Mutating a nanobody against SoxS

The target is the regulatory protein SoxS from Rhodobacterales, possibly a single domain of it: MIRKISALLFLWVASATFSTAGTELVMVEEPGCVYCMRWNTEVGPIYPKTPEGQAAPLRRIDLTESLPADLSFRSRPVFTPTFVLMRDGQEVSRIEGYMGDNLFWGMLGMMFEQNSVHRSGG

The starting nanobody, numbered sequentially along its chain like the target, was: QVQLQESGGGLVQAGGSLRLSCAASGSTGSIFAMGWYRQAPGKEREQVAGIFSSGRIFYADSVKGRFTISRDNDTVYLQMNSLKPEDTAVYYCAALPLGTDGTRLFPLYWGQGTQVTVSS

Folding the sequences together gives this model.
């Protein structure tokens, strides 16, 4: 009686964890947020193409869920949208709310300057 | 707390002019930005013009070349020329004081609003 032992090889799929080590911009959003939808329409499509978006890639989180364990906020966000500048997962500064693209870009630029975020070409 | 006092709204014929002013007072430190928003019936509130403490200015595309914002200390002005019926709205003064980190939108302080009506 020949017993065939089938060894199940667990292939480790090397998930390339794309750590955004260093700087990222965290957008805290929630379902039904009107100003989040306005940001998504007015800024969202162009943000990754800008020097700002390249210096601080966007990361989205949902306020109605548990906050990610890899992010350390100074306080739990209470407004949507809230944009949190993170350096190595630590909150450096935040913009609470969205009241139009011009104010957003002005505030983002000031926040980046105050926190030494280098913007290539800009 | 910042209190905002608006003036200068009213009724004007198309092609006419109005000058809005808004004085900010209160116990806050520096004001990062001051400006004007407007809300027409059935529409969302939109930016019209703003001025940062750095002196940087912005305008909505719909008002460029017709509106001029200026600031003297804690008073902001909006000179509105060549007014159109589409400019009919409640105009709100807004002020954003600097927080500790200098980038907070909240609390954004609002005036009570002033009606601007442009008749054709």
């Amino acid at each position: 009686m020949i017993r065939k032992i089938s060894a199940l090889l667990f292939l480790w799929v090397a998930s390339a964890t794309f750590s955004t080590a260093g700087t990222e911009l965290v957008m805290v959003e929630e379902p039904g947020c009107v100003y989040c939808m306005r940001w998504n329409t007015e800024v969202g499509p162009i943000y990754p193409k800008t020097p700002e978006g390249q210096a601080a890639p966007l990361r989205r989180i949902d306020l109605t869920e548990s906050l990610p364990a890899d992010l350390s906020f100074r306080s739990r966000p209470v407004f949507t949208p809230t944009f949190v500048l993170m350096r190595d997962g630590q909150e450096v500064s935040r913009i609470e709310g969205y009241m139009g693209d011009n104010l957003f870009w002005g505030m983002l630029g000031m926040m980046f300057e105050q926190n030494s975020v280098h913007r290539s070409g800009g | 707390q910042v209190q905002l006092q608006e003036s200068g709204g009213g009724l004007v014929q198309a092609g006419g002019s109005l000058r809005l002013s808004c004085a900010a007072s209160g116990s806050t430190g520096s004001i990062f930005a001051m400006g004007w928003y407007r809300q027409a019936p059935g529409k969302e509130r939109e930016q019209v013009a703003g001025i940062f403490s750095s002196g940087r200015i912005f305008y909505a595309d719909s008002v460029k070349g017709r509106f001029t914002i200026s600031r003297d200390n804690d008073t902001v002005y909006l000179q509105m020329n060549s007014l159109k019926p589409e400019d009919t709205a409640v105009y709100y003064c807004a002020a954003l004081p600097l927080g500790t980190d200098g980038t907070r939108l909240f609390p954004l302080y609002w005036g009570q609003g002033t009606q601007v009506t442009v008749s054709s």

All structures and binding outcomes here were predicted by a model, and none was measured in an experiment.

The first candidate combined G102P, T103N and F106Y in the binder's CDR3, and the result was a predicted loss. The model could not place either this candidate or the starting design reliably on the target, so no contact explained the difference. The starting design remained the parent sequence.

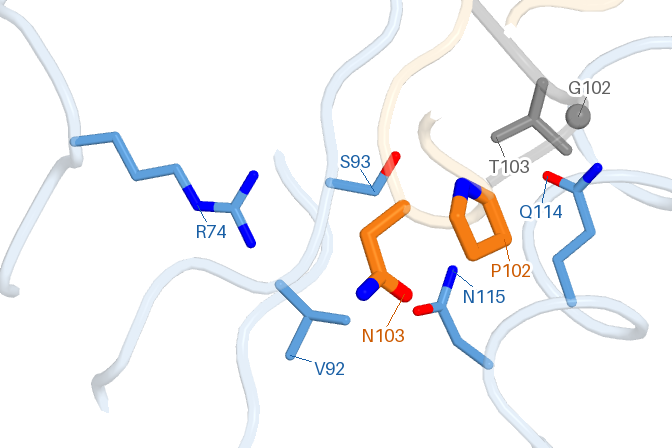
T103N and G102P near target R74, V92 and S93, with old side chains in gray, new ones in orange and target residues in blue. Throughout, dashed lines are the polar contacts of just the one model drawn; a bond that most other predictions lack is treated as absent in the text.

The second candidate carried L105P alone, and it was less likely to bind, by the model. Proline restricts a loop's backbone, but this change in CDR3 left the binder's position unresolved.

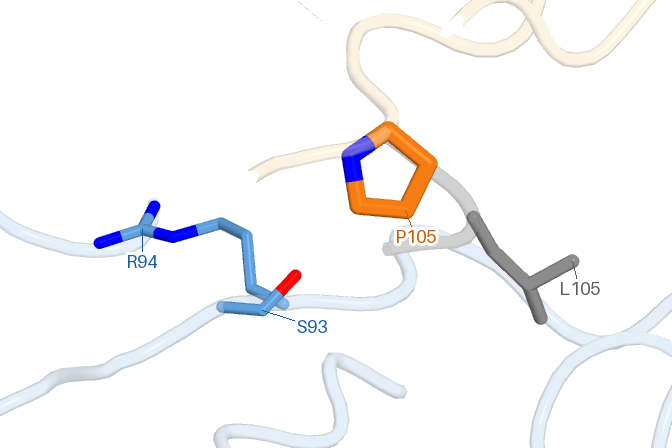
L105P with target S93 and R94.

With L96A, L105P and F106Y together, the predicted effect was negative. These CDR3 mutations trimmed one leucine, turned another into proline and added a hydroxyl to an aromatic ring. Again there was no dependable pose to interpret.

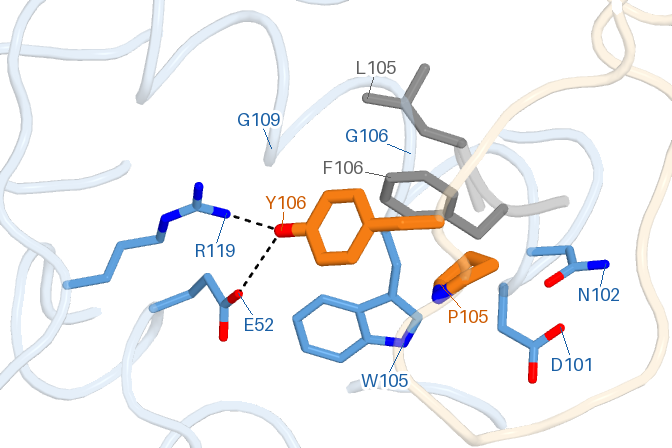
L105P and F106Y with target residues including N102, W105 and G106.

G29S in CDR1, joined by P97G and T100E in CDR3, gave a predicted loss. Glycine tends to loosen a loop and glutamate adds a negative charge, but with the placement still uncertain, neither could be tied to the outcome.

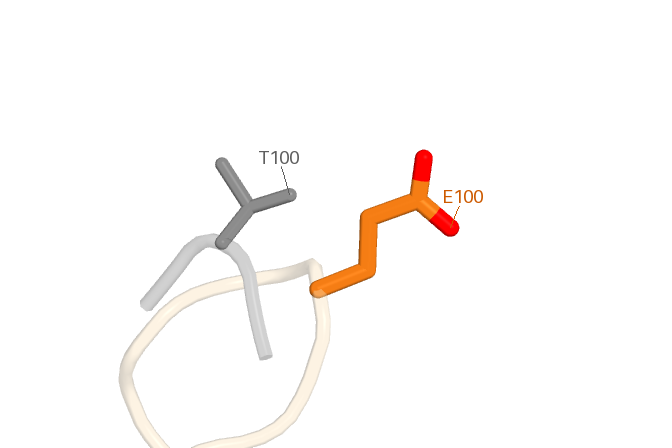
T100E, with no target residue close enough to be drawn.

Pairing T103N with L105P made the binder less likely to bind, by the model. As in the earlier comparisons, both poses were uncertain, so this said little about what either position needed. The parent sequence was still the starting design.

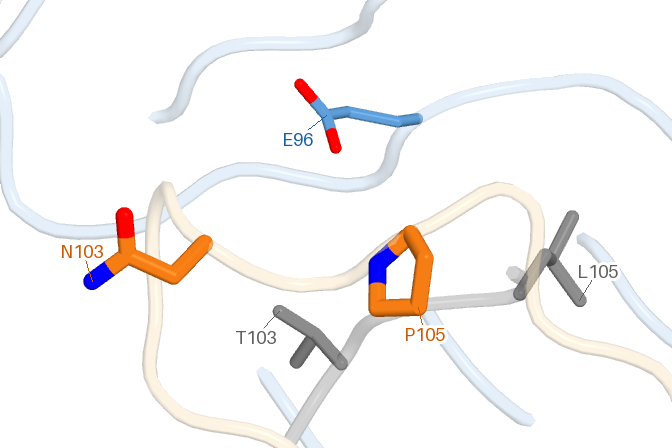
L105P and T103N with target E96.

The next candidate combined A33F in CDR1 with L105P and F106Y, and it produced a large predicted gain. The model now placed the binder with confidence. Binder F33 rested against target L103 and binder P105 against target M110, both helical residues, while binder Y106 had no consistent partner. A phenyl ring offers a leucine much more nonpolar surface than alanine does, which made F33 a plausible anchor, although this comparison could not separate the mutations. All three were carried into the new parent sequence.

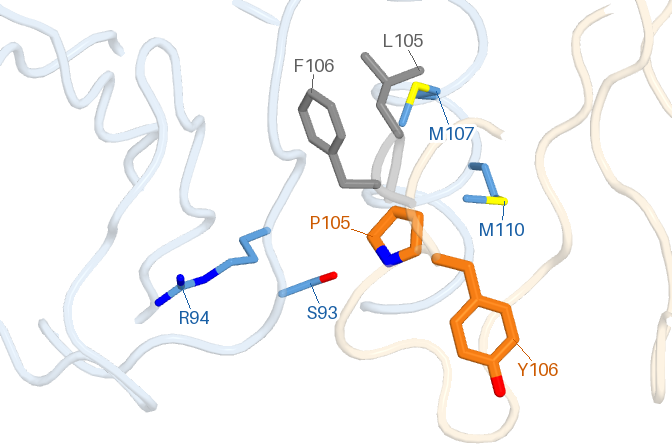
L105P and F106Y with target S93, R94, M107 and M110.

L96N and R104Y, both in CDR3, caused a large predicted loss. In the parent sequence, binder L96 lay against target M107. Binder R104 formed a salt bridge with target E96, while also lying against the like-charged target R94. After the mutations, the pose was no longer reliable. Asparagine is a polar substitute for a leucine facing methionine, and tyrosine cannot keep a salt bridge, so either change could have been responsible.

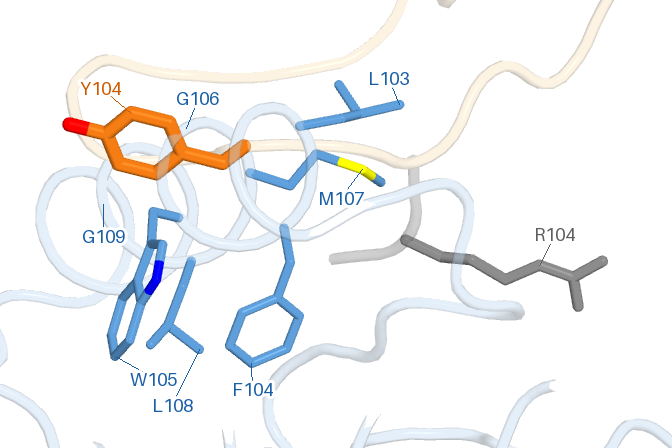
R104Y with the target stretch from L103 to G109.

With L98Y and T103A in CDR3, the modelled interface deteriorated. Binder Y98 still met target M110, as the leucine had. Binder T103 had made a backbone hydrogen bond to target S93, whereas the alanine only grazed target R94. The pose shifted, bringing binder Y106 onto target M99, but binder Y37 lost its packing against M99 and its hydrogen bond to that residue's backbone, and binder Q47 left target G100. The new contact apparently did not offset the rest of the rearrangement.

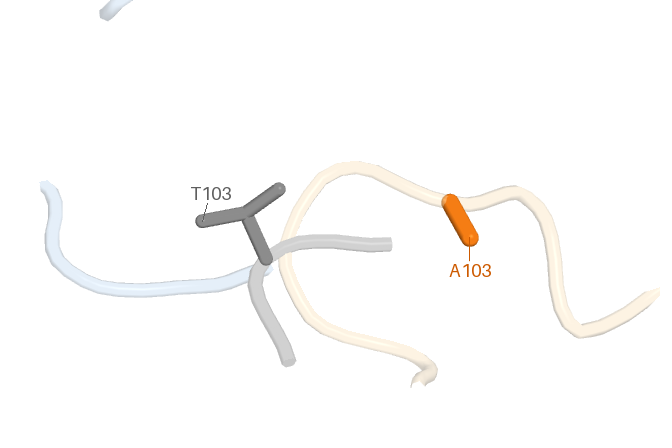
T103A, with no target residue near enough to appear.

F33V in CDR1 and F52Y in CDR2 had a strongly negative predicted effect. Both binder phenylalanines had pressed against target L103, with F52 also covering target G106, and the model could no longer settle on a pose. Valine may have been too short to reach the leucine, or the tyrosine hydroxyl may have fitted poorly against the nonpolar helix surface.

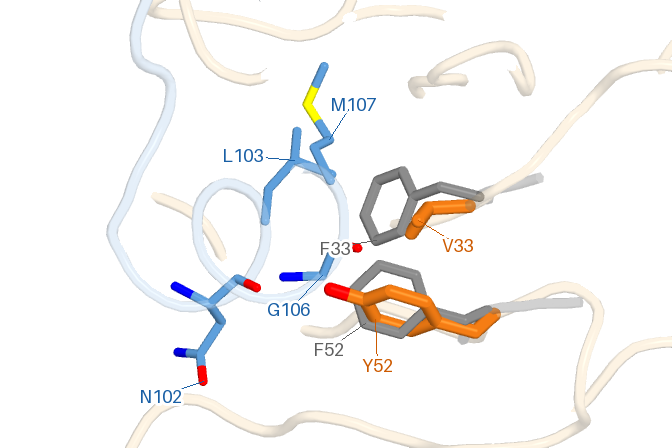
F52Y and F33V with target N102, L103, G106 and M107.

A candidate with F52L and L96P was far less likely to bind, by the model. It altered the binder ring that covered target L103 and G106 and the binder leucine beside target M107, and its placement became uncertain. Both replacements were nonpolar, which suggested that size, shape or backbone geometry mattered at one or both sites.

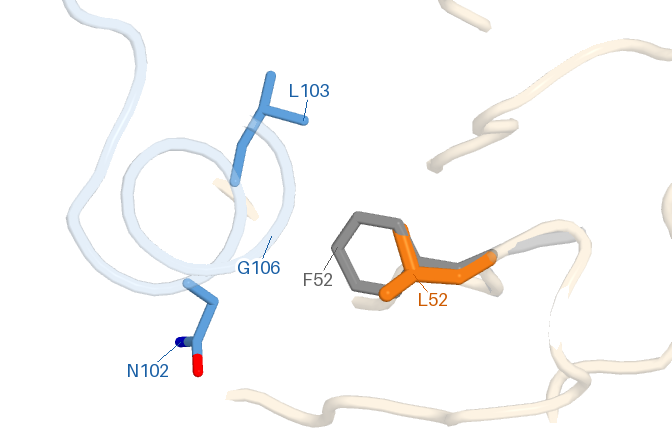
F52L with target N102, L103 and G106.

F33A on its own brought a large predicted loss. It removed the binder ring that had rested on target L103, and the well-defined pose disappeared even though binder P105 and Y106 remained. This single reversion showed that the predicted gain from A33F, L105P and F106Y depended on F33, probably because alanine was too small to cover the leucine. The parent sequence kept its phenylalanine.

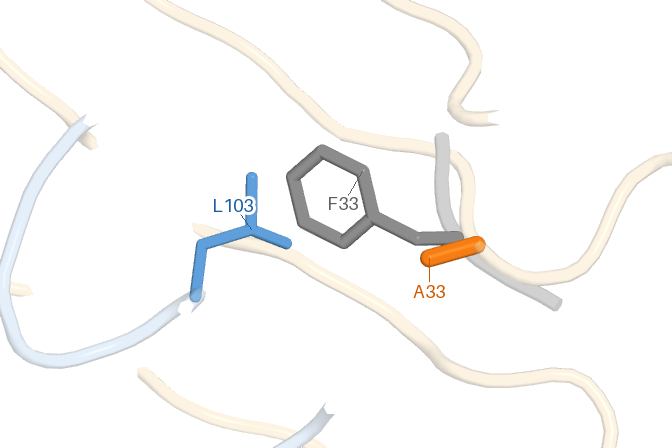
F33A with target L103.

With F32P, at the neighboring CDR1 position, the modelled interface improved. Binder F32 had contacted target G106, M107 and M110, and the proline kept only the methionines. The pose shifted so that binder F52 also reached M107 and M110, and binder S54 reached M110. In exchange, binder Y37 lost its packing and hydrogen bond with target M99, and binder E44 lost a salt bridge with target R38. The compact proline may have let CDR2 settle closer to the helix. This candidate became the parent sequence.

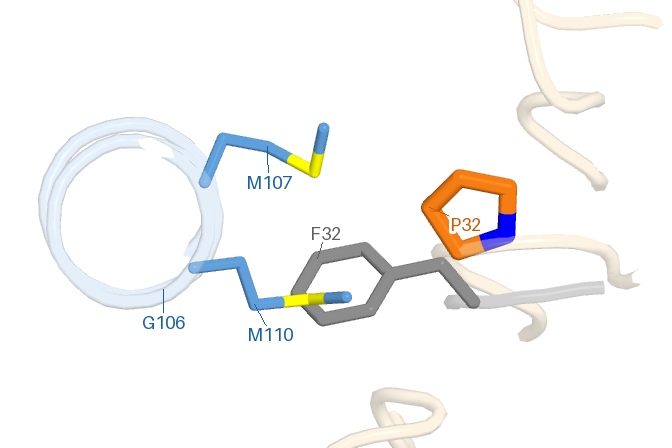
F32P with target G106, M107 and M110.

G102V and T103V in CDR3 led to a predicted loss. In the parent sequence, both binder positions only brushed target R94 and E96, with T103 also near target R74. The valines stayed marginal, V102 near target S93 and R94, and V103 near target R94 and E96. Meanwhile, binder S54 lost its contact with target M110. Branched nonpolar side chains seemed to offer little beside this polar, charged surface.

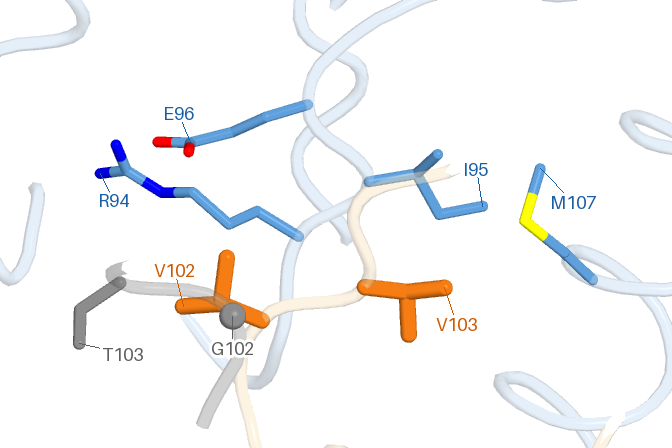
T103V and G102V with target R94, I95, E96 and M107.

G29S and G102P together had a positive predicted effect. Binder position 29 had no lasting target contact as either glycine or serine. At binder position 102, glycine had skimmed target R94 and E96, whereas proline sat against V78 in a target loop. Binder T100 gained packing and a hydrogen bond with target E96, and binder Y106 reached target Y35, although binder P105 lost contact with target F79. Proline may have held CDR3 in a better-fitting shape, but an indirect contribution from S29 could not be excluded. Each mutation had appeared earlier in a candidate with a predicted loss, before any reliable pose existed. Both now entered the parent sequence.

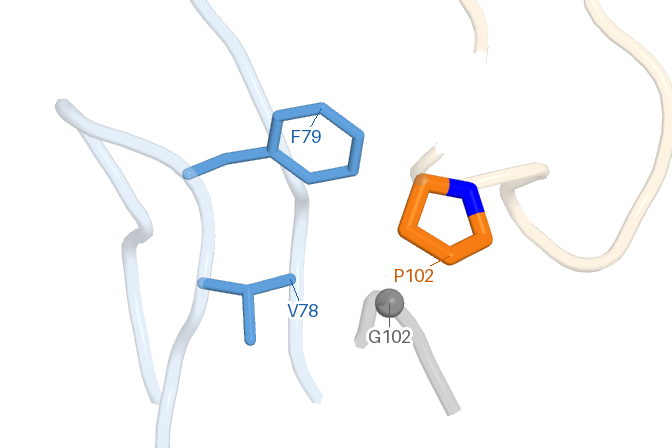
G102P with target V78 and F79.

P32E in CDR1 with D101E in CDR3 made the modelled interface deteriorate sharply. Binder P32 had lain against target M107, while binder D101 had only slight contact with target F79, and the candidate had no trustworthy pose. A charge beside methionine was the likelier cause, since D101E merely lengthened an acidic side chain, but the two were not tested separately.

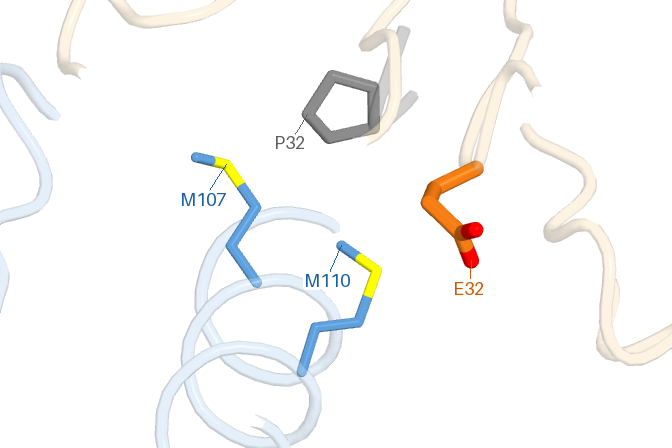
P32E with target M107 and M110.

The best design overall was the parent sequence carrying G29S, F32P, A33F, G102P, L105P and F106Y. It had a confidently modelled interface and a large predicted gain over the start: QVQLQESGGGLVQAGGSLRLSCAASGSTSSIPFMGWYRQAPGKEREQVAGIFSSGRIFYADSVKGRFTISRDNDTVYLQMNSLKPEDTAVYYCAALPLGTDPTRPYPLYWGQGTQVTVSS

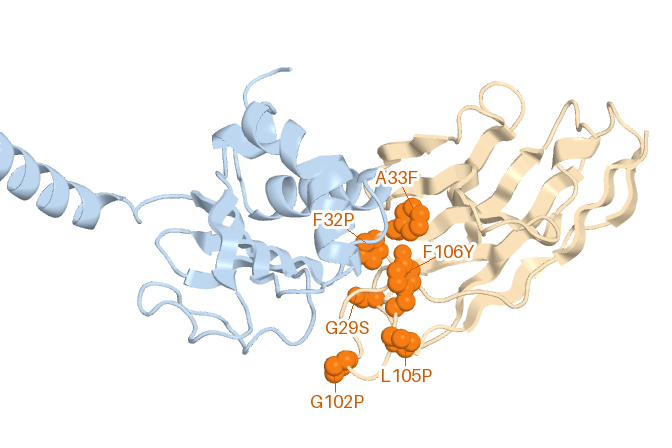
The whole final complex, with the target in pale blue, the binder in pale orange and the side chains that differ from the start as orange spheres.

The predictions favored nonpolar cover for the target helix bearing L103, G106, M107 and M110. The clearest requirement was a large side chain at binder position 33, where phenylalanine met target L103. Binder F52 spread across that helix face, and compact P32 and nonpolar L96 met target M107. Around them, binder S54 contacted target M110, binder R56 lay along target W105 and G106, and binder F58 covered target N102 and L103. Framework residue Q47 added a hydrogen bond to target N102.

The favored design also surrounded target M99 with the binder's L96, Y106, P107 and L108, with Y106 extending to target Y35. Binder P102 supplied a rigid nonpolar contact with target V78, and the small polar T100 lay against target F79 while hydrogen bonding to target E96. Most of these supporting contacts were never tested by a single mutation.

Above all, the predictions argued against shrinking binder F33 to alanine. With less certainty, because the mutations came in pairs, they disfavored valine at binder position 33, leucine or tyrosine at 52, asparagine or proline at 96, glutamate at 32, tyrosine in place of R104, and valines at 102 and 103. What they favored was close nonpolar packing on the target's helix and methionines, with hydrogen bonds to its nearby polar side chains.